The target is a DUF1934 domain-containing protein.

Target sequence: MKRVLVGVKSIQRDADGQDTVIEMVSPGEYHEKNDTKYIMYNETELSGMEGSHTTIKLKPRSIVLIRNGKVSMRHEYVLGETRQTVYETPFGELHMAFKTHELESTLQDGIGKIHLGYDISVSGEWQYYNQLDIVLQEELEYGTKGQAQARN

Starting binder: MKRQSDPELERIAQGIVDDMEREGLVPPEAEDADPSEYSHPLFNLAYILRHVLRRIRARRRARQ

Backbone model:
């Protein structure tokens, strides 16, 4: 496990050409096993609600985004494919689909960038296009020598 | 891909959003509210469903 600073930026573009930009930065952890890169972090809601735990699993041609909290989600994005998720709710089923156009990574040893671009559809109807950039860097730049001792 | 009617989808989407507002997970939608104040970059269900609702309602108005 390696401590990192996780920056996440989303740009959502609707049919009217309106962009909505959402950004966050959180300390987190990086782990690598076989061909999968893991990014994990916890965050506190601005409203003071219970925080959520986020896991990002990156593979060469796919990425899985998982949030666990008051609202939980698991979405798999596979380059060149459309993947579907059905949410069971008290009000009925909510059908969502994600068509992935772009998935690129320069991530090495917990430093670098992931770029993900995909369409979001609800009930078979396209809603908007999302670009998601996830940037990792070492957390130690500002700390008083965190306990993440490099092995020399 | 499954298609639900606009009335059915509107009912589901509005129900979810109302429930989230009641639980304090998102603020009520206001005229001047900045979506970034209640949105999350990885996934913001309320934002998506409010967009769905706006599109359904705009479609209905266009048929008037």
């Amino acid at each position: 496990m390696k401590r990192v600073l996780v920056g996440v930026k989303s740009i959502q573009r609707d049919a009217d050409g309106q962009d909505t930009v959402i950004e966050m930065v959180s300390p987190g952890e990086y782990h690598e096993k076989n061909d999968t890169k893991y990014i994990m972090y916890n965050e506190t809601e601005l409203s003071g609600m219970e925080g959520s735990h986020t896991t990002i699993k990156l593979k060469p041609r796919s990425i899985v985004l998982i949030r666990n909290g008051k609202v939980s989600m698991r979405h798999e994005y596979v380059l060149g494919e459309t993947r579907q998720t059905v949410y069971e709710t008290p009000f009925g089923e909510l059908h969502m689909a994600f068509k992935t156009h772009e998935l690129e990574s320069t991530l090495q040893d917990g430093i670098g960038k992931i770029h993900l671009g995909y369409d979001i559809s609800v009930s078979g109807e396209w809603q908007y296009y999302n670009q998601l950039d996830i940037v990792l860097q070492e957390e130690l730049e500002y700390g008083t020598k965190g306990q993440a001792q490099a092995r020399n | 891909m499954k298609r639900q009617s606009d009335p059915e989808l509107e009912r589901i989407a509005q129900g979810i959003v109302d429930d989230m507002e009641r639980e304090g997970l998102v603020p009520p939608e206001a005229e001047d509210a900045d979506p970034s104040e209640y949105s999350h970059p990885l996934f913001n269900l309320a934002y998506i469903l409010r967009h769905v609702l706006r599109r359904i309602r705009a479609r209905r108005r266009a048929r008037q």

All structures and binding outcomes described here are computed predictions, and none has been measured.

For K2Q, the predicted change in binding is negligible. Lys2, in the binder's N-terminal loop, rests against target His95, whereas glutamine only grazes His95 and Ser123. The lysine contact seems to contribute little, and the starting design remains the running best.

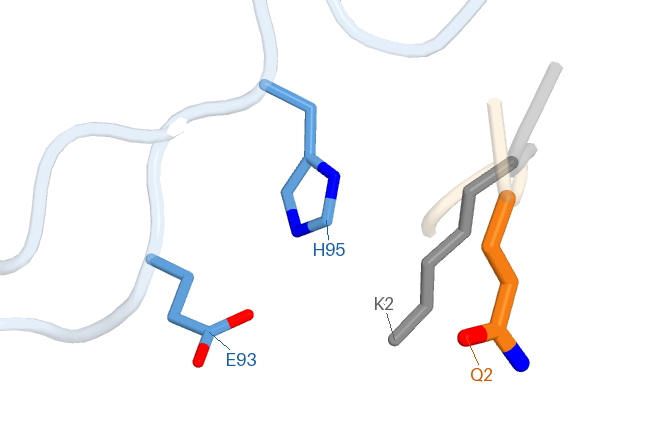
K2Q beside target Glu93 and His95, with the old side chain gray, the new one orange and target residues blue. Each close-up shows one of several predicted models, with close polar atoms joined by dashes; the text counts only contacts that most of the models share.

The predicted effect of S36N+F43Y+L49F on binding is unfavorable. In the binder's second helix, Phe43 packs against target Met73, His75, Tyr87 and Met96. Tyrosine instead lies against Leu65 and Arg67 and hydrogen-bonds to the Ile66 backbone. The binder's loop residue Asn36 gains a hydrogen bond to the backbone of target Glu23, and Phe49 keeps the leucine's contact with target Leu94. The added polar bonds may not repay the lost packing, although no single edit can be blamed.

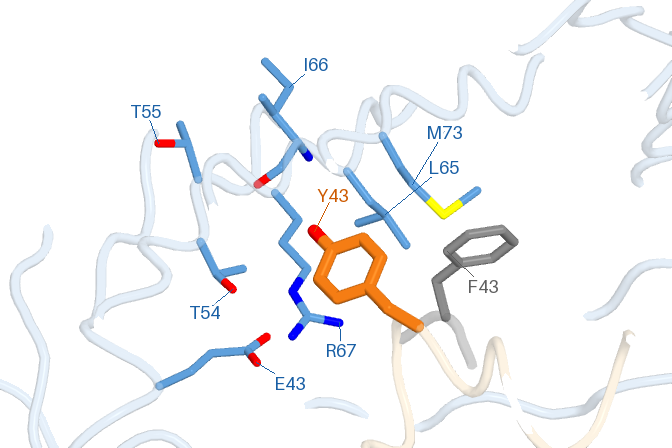
F43Y among target Glu43, Thr54, Leu65, Ile66, Arg67 and Met73.

Binding after E23K is predicted to be on par with that of the running best. Neither side chain at this position in the binder's first helix touches the target steadily, which probably explains why reversing the charge matters so little. The edit is not kept.

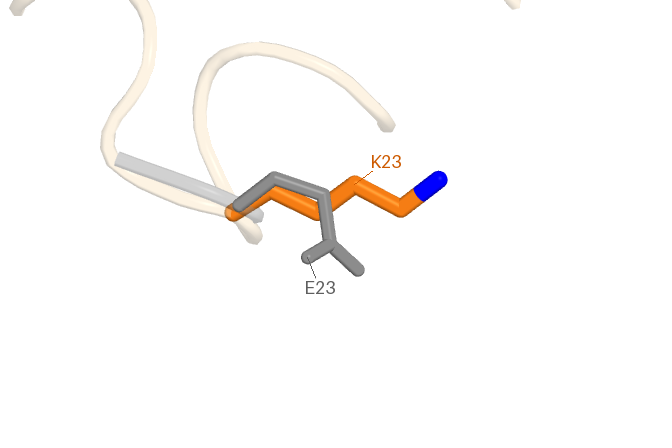
E23K, with no target residue close enough to be drawn.

With I48T+R55Q, the running best is expected to be outperformed. Both edits lie in the second helix. Ile48 packs against target Met96 and Tyr128, while threonine keeps the Tyr128 contact and adds a hydrogen bond to it. Gln55 trades the arginine's salt bridge with target Glu125, and its bond to the Trp126 backbone, for a hydrogen bond to Gln127. Neutral polar groups may suit this stretch of target strand, but binder Phe43 also changes partners, so the source of the gain is uncertain. Both edits are carried forward.

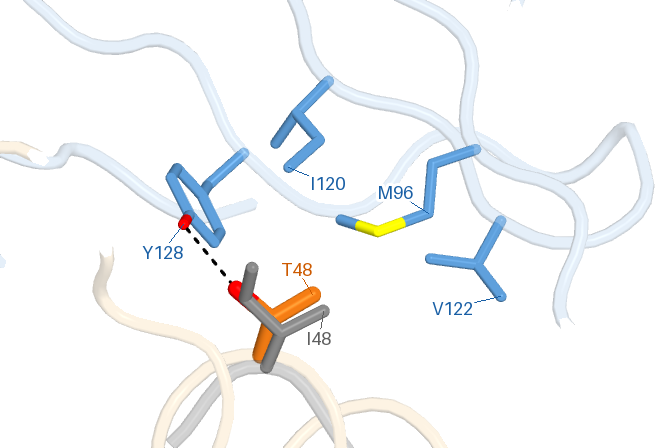
I48T near target Met96, Ile120, Val122 and Tyr128.

Adding I12M should weaken binding, according to the prediction. Ile12, in the first helix, sits on target Gly92 and Glu93. Methionine also reaches Phe91 and Leu94, but binder Leu9 loses contact with target Val122. The longer, more flexible side chain may disturb the seating of the helix despite touching more of the target.

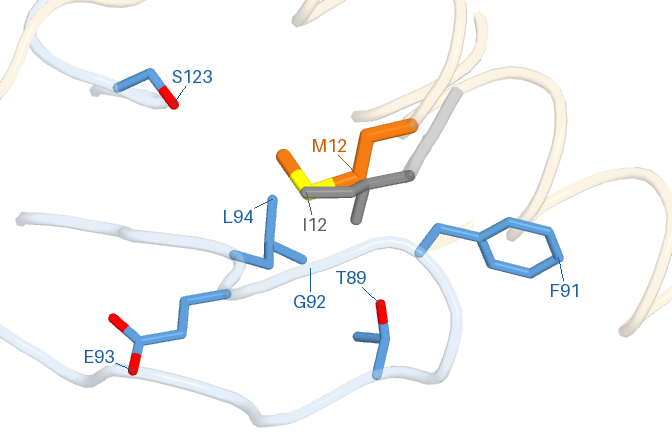
I12M against target Phe91, Gly92, Glu93 and Leu94.

For Q4N+L42D+Q55E, the computed change in binding is a large decrease. Binder Leu42 occupies a hydrophobic patch formed by target Val8, Ile56, Leu65 and Leu132. Aspartate forms a salt bridge with Arg67 and a backbone hydrogen bond to Tyr118, but of that patch retains only Leu65. The shorter Asn4 bonds to target Ser123 but no longer to the Glu93 backbone, and Glu55 loses the hydrogen bond to target Gln127. Placing a charge among nonpolar residues is plausibly costly, though all three edits give something up.

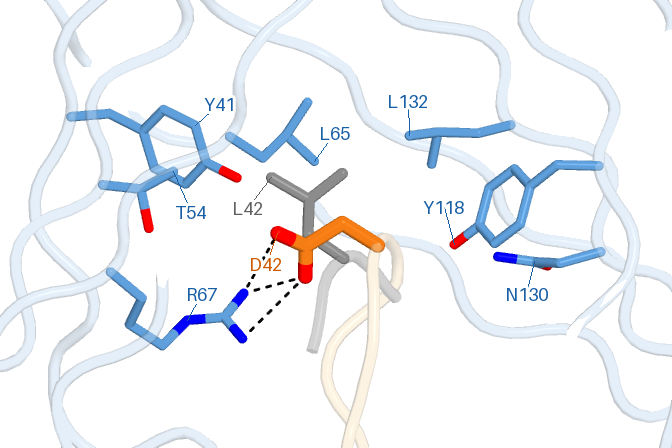
L42D among target Tyr41, Leu65, Arg67, Tyr118 and Leu132.

The modelled effect of L42H+T48W is unfavorable for binding. His42 hydrogen-bonds to target Tyr41 and packs on Thr54, Leu65 and Leu132, but loses Val8 and Ile56. Trp48 replaces the threonine's bond to target Tyr128 with one to Gln12 and spreads across His75, Met96, Ile120 and Tyr128. Binder Phe43 meanwhile leaves target Thr54, Leu65 and Ile66, suggesting that the larger rings are accommodated at a neighbor's expense.

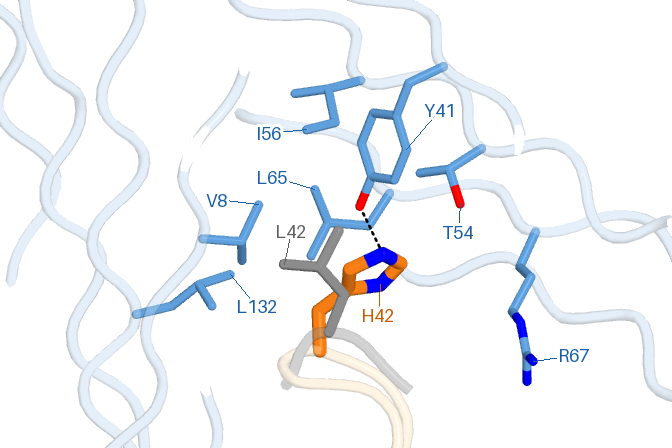
L42H near target Val8, Tyr41, Thr54, Ile56, Leu65 and Leu132.

Binding after E23Q+P41E+Y47M is predicted to be better than that of the running best, and the binder shifts on the target. Pro41, early in the second helix, lies on target Val8, Ile22 and Met24. Glutamate instead packs against Arg67 and Met73, close to the like charge of Glu43. Met47 keeps the tyrosine's contact with target Gln12 and exchanges Tyr128 for Thr20, while Gln23 remains peripheral. In the new pose, binder Ser39 hydrogen-bonds to target Arg67, Leu42 packs against that arginine, and binder His40 moves onto target Val8. The gain may belong to this rearrangement as a whole, and all three edits are carried forward.

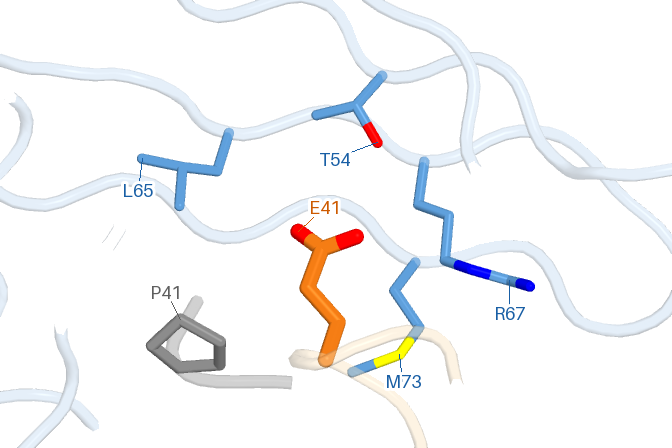
P41E near target Thr54, Leu65, Arg67 and Met73, with the old binder laid onto the new pose.

With I16Q+L25T+V52L, the running best is expected to remain by far the better binder. Ile16, in the first helix, packs on target Thr89 and Leu94, whereas glutamine leaves Leu94 and hydrogen-bonds to Tyr87. In the loop between the helices, Thr25 keeps the leucine's contact with target Lys70 but loses Met49. Leu52 retains the valine's partners, target Val122 and Gln127, and adds a backbone hydrogen bond to the latter, while binder Leu9 loses Val122. Making two hydrophobic contacts polar is a plausible cause, but crowding by Leu52 cannot be excluded.

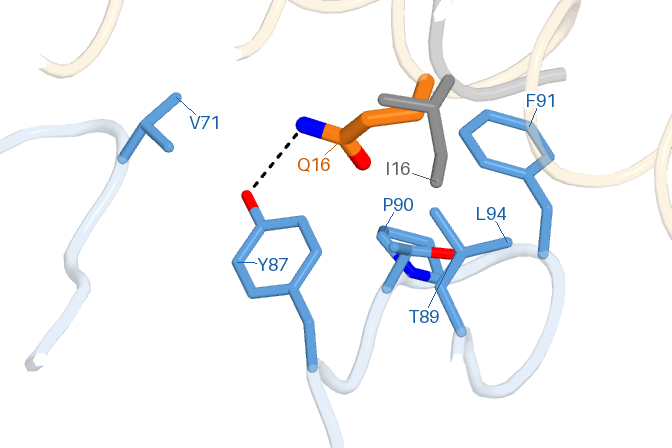
I16Q among target Tyr87, Thr89, Phe91 and Leu94.

Adding Q55N should make little difference to predicted binding. The shorter amide still hydrogen-bonds to target Gln127, so either length appears adequate. Gln55 stays in the running best.

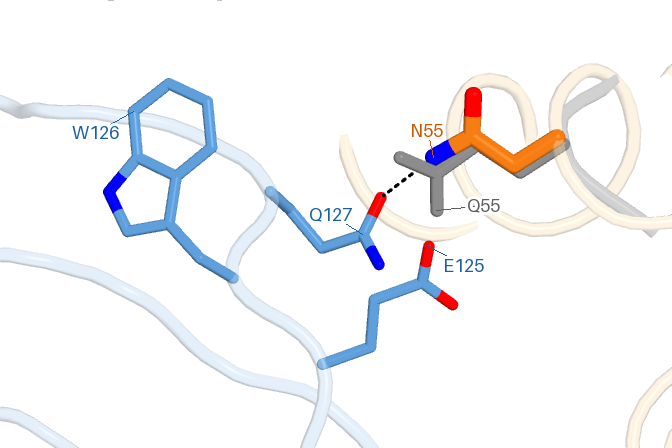
Q55N beside target Glu125, Trp126 and Gln127.

For Q4L+G15K, the predicted change in binding is a decrease. Leu4 preserves the main-chain hydrogen bond to target Ser123, but its side chain cannot replace the glutamine's bond to the Glu93 backbone. Lys15 packs against target Phe91, which the glycine scarcely reaches, and binder Leu9 again loses target Val122. The result is consistent with Gln4 helping to hold the first helix in place, although the lysine may also contribute to the loss.

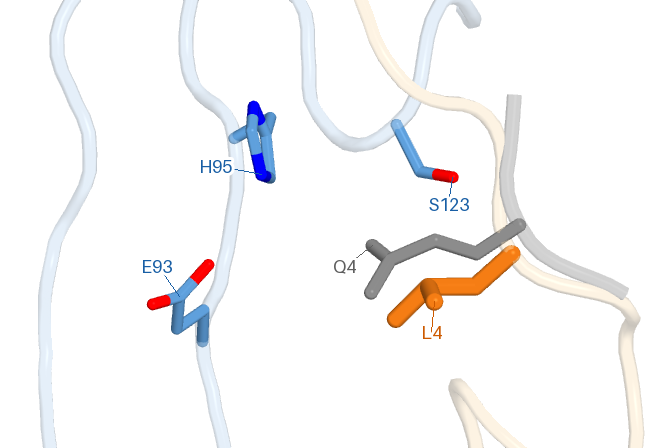
Q4L near target Glu93, His95 and Ser123.

The computed effect of L9Q+P35F+L42Y on binding is unfavorable. Gln9 keeps the leucine's contact with target Ser123 but loses Val122. In the binder's connecting loop, Pro35 rests on target Ile22, whereas phenylalanine finds no steady partner. Tyr42 retains target Arg67 and Val71, adding Met73 and a hydrogen bond to the Val71 backbone. These additions apparently fail to offset the nonpolar packing lost at the other two positions.

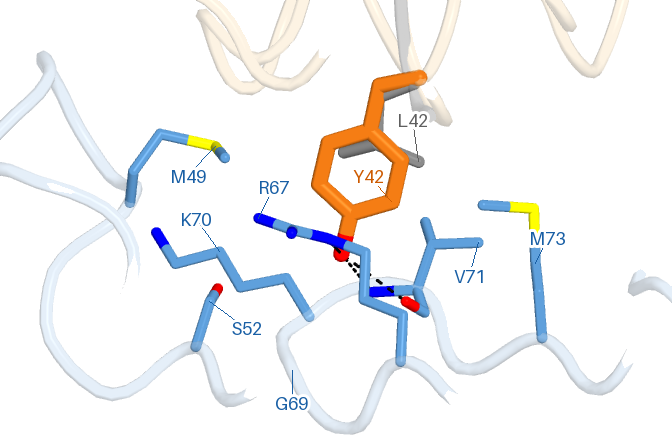
L42Y against target Arg67, Val71 and Met73.

Binding after I12M+L25S is predicted to be much worse than that of the running best. Met12 behaves as before, reaching target Phe91 and Leu94 while binder Leu9 loses target Val122. Ser25 holds neither of the leucine's partners, target Met49 and Lys70. The decline exceeds that for I12M alone, which suggests a separate cost at position 25, though the earlier variant had a different pose.

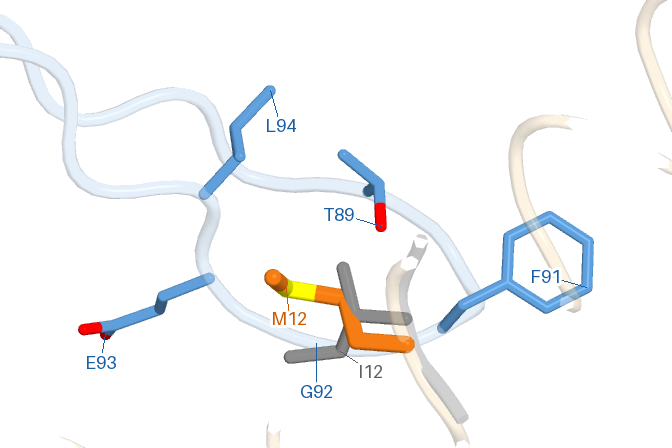
I12M near target Thr89, Phe91, Gly92, Glu93 and Leu94.

With H40I, the running best is expected to be surpassed. At the start of the second helix, His40 packs only against target Val8, whereas isoleucine also engages Ser10, Ile22 and Met24. A branched aliphatic side chain probably suits this largely nonpolar strand surface better than an imidazole, and it covers residues that binder Pro41 touched before the pose shifted. The gain is attributable to this one edit, which is carried forward.

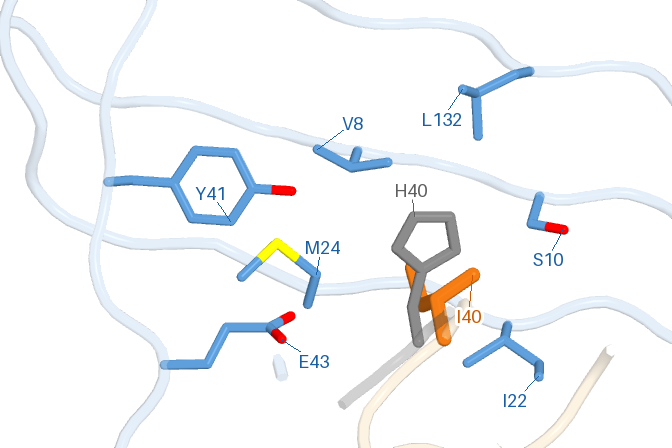
H40I against target Val8, Ser10, Ile22 and Met24.

Adding K2Y+T48V+Q55L should leave predicted binding about the same. Tyr2 rests on target His95, as lysine does. In this pose Thr48 packs on target Gln127 and Tyr128 without its earlier hydrogen bond, and the similarly shaped valine keeps both contacts and adds Ile120. Leu55 exchanges the bond to target Gln127 for packing on Glu125. Unless opposing effects cancel, polarity is dispensable at these positions. The edits are not kept.

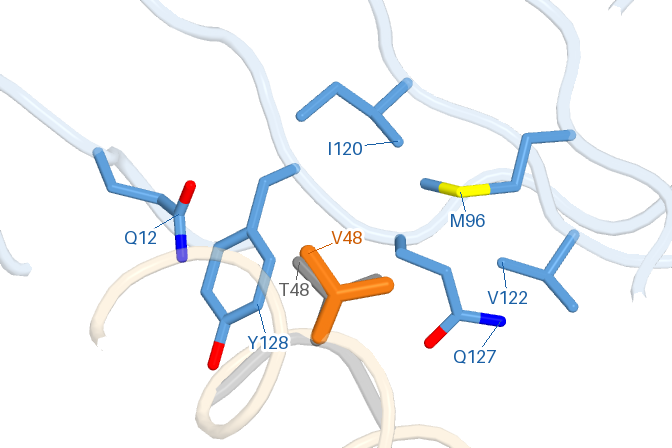
T48V near target Ile120, Gln127 and Tyr128.

For L25G, the modelled change in binding is a decrease. Removing the side chain abolishes packing on target Lys70 and leaves only a faint contact with Met49. Binder Ile16 also loses target Phe91, and Ile40 loses Ser10. Together with the threonine and serine variants, this suggests that leucine supplies useful nonpolar bulk and may steady the loop.

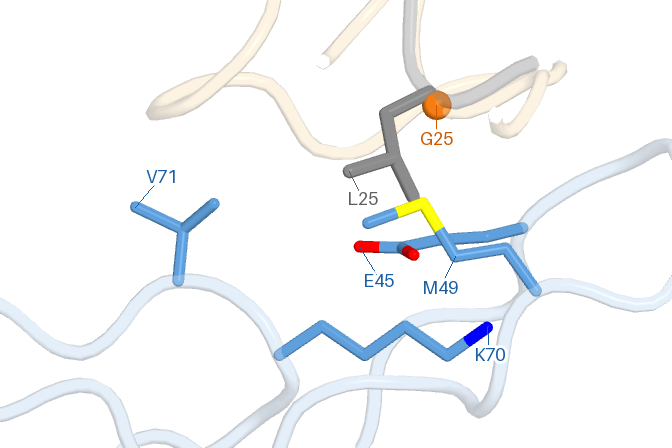
L25G near target Glu45, Met49, Lys70 and Val71.

The best design overall carries E23Q+H40I+P41E+Y47M+I48T+R55Q. It is predicted to bind far better than the starting design, with a confidently modelled interface.

Final binder: MKRQSDPELERIAQGIVDDMERQGLVPPEAEDADPSEYSIELFNLAMTLRHVLRQIRARRRARQ

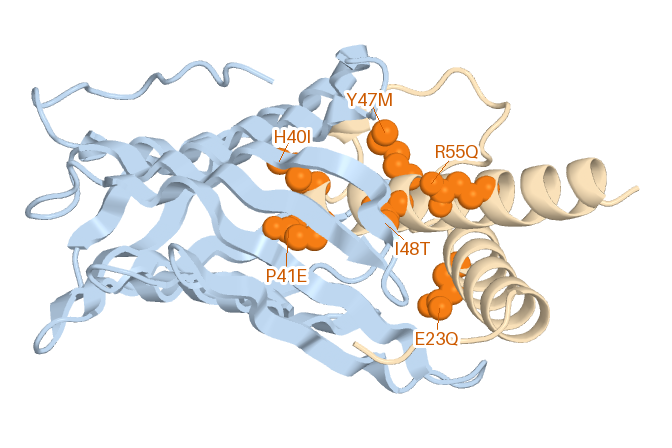
The final complex, with the target pale blue, the binder pale orange and side chains that differ from the start shown as orange spheres.

Against this target, the predictions favor aliphatic side chains that fit without displacing their neighbors. Single edits give the clearest support to binder Ile40 on target Val8, Ile22 and Met24, to Ile12 on Gly92 and Glu93, and to Leu25 on Lys70. Combined edits suggest keeping Leu9 on target Val122, Ile16 on Thr89 and Leu94, and Leu42 on Arg67 and Val71. Among polar contacts, the favored design bonds Gln4 to the backbone of target Glu93, and Ser39 to target Glu43 and Arg67. A small branched residue suits binder position 48, and position 55 accepts either amide and apparently leucine, while position 2 is permissive. The predictions argue against methionine at position 12, small residues at 25, and, less certainly, charged or aromatic replacements at 42. They also caution against edits that pull Leu9 away from target Val122 or trade established hydrophobic packing for a new polar bond.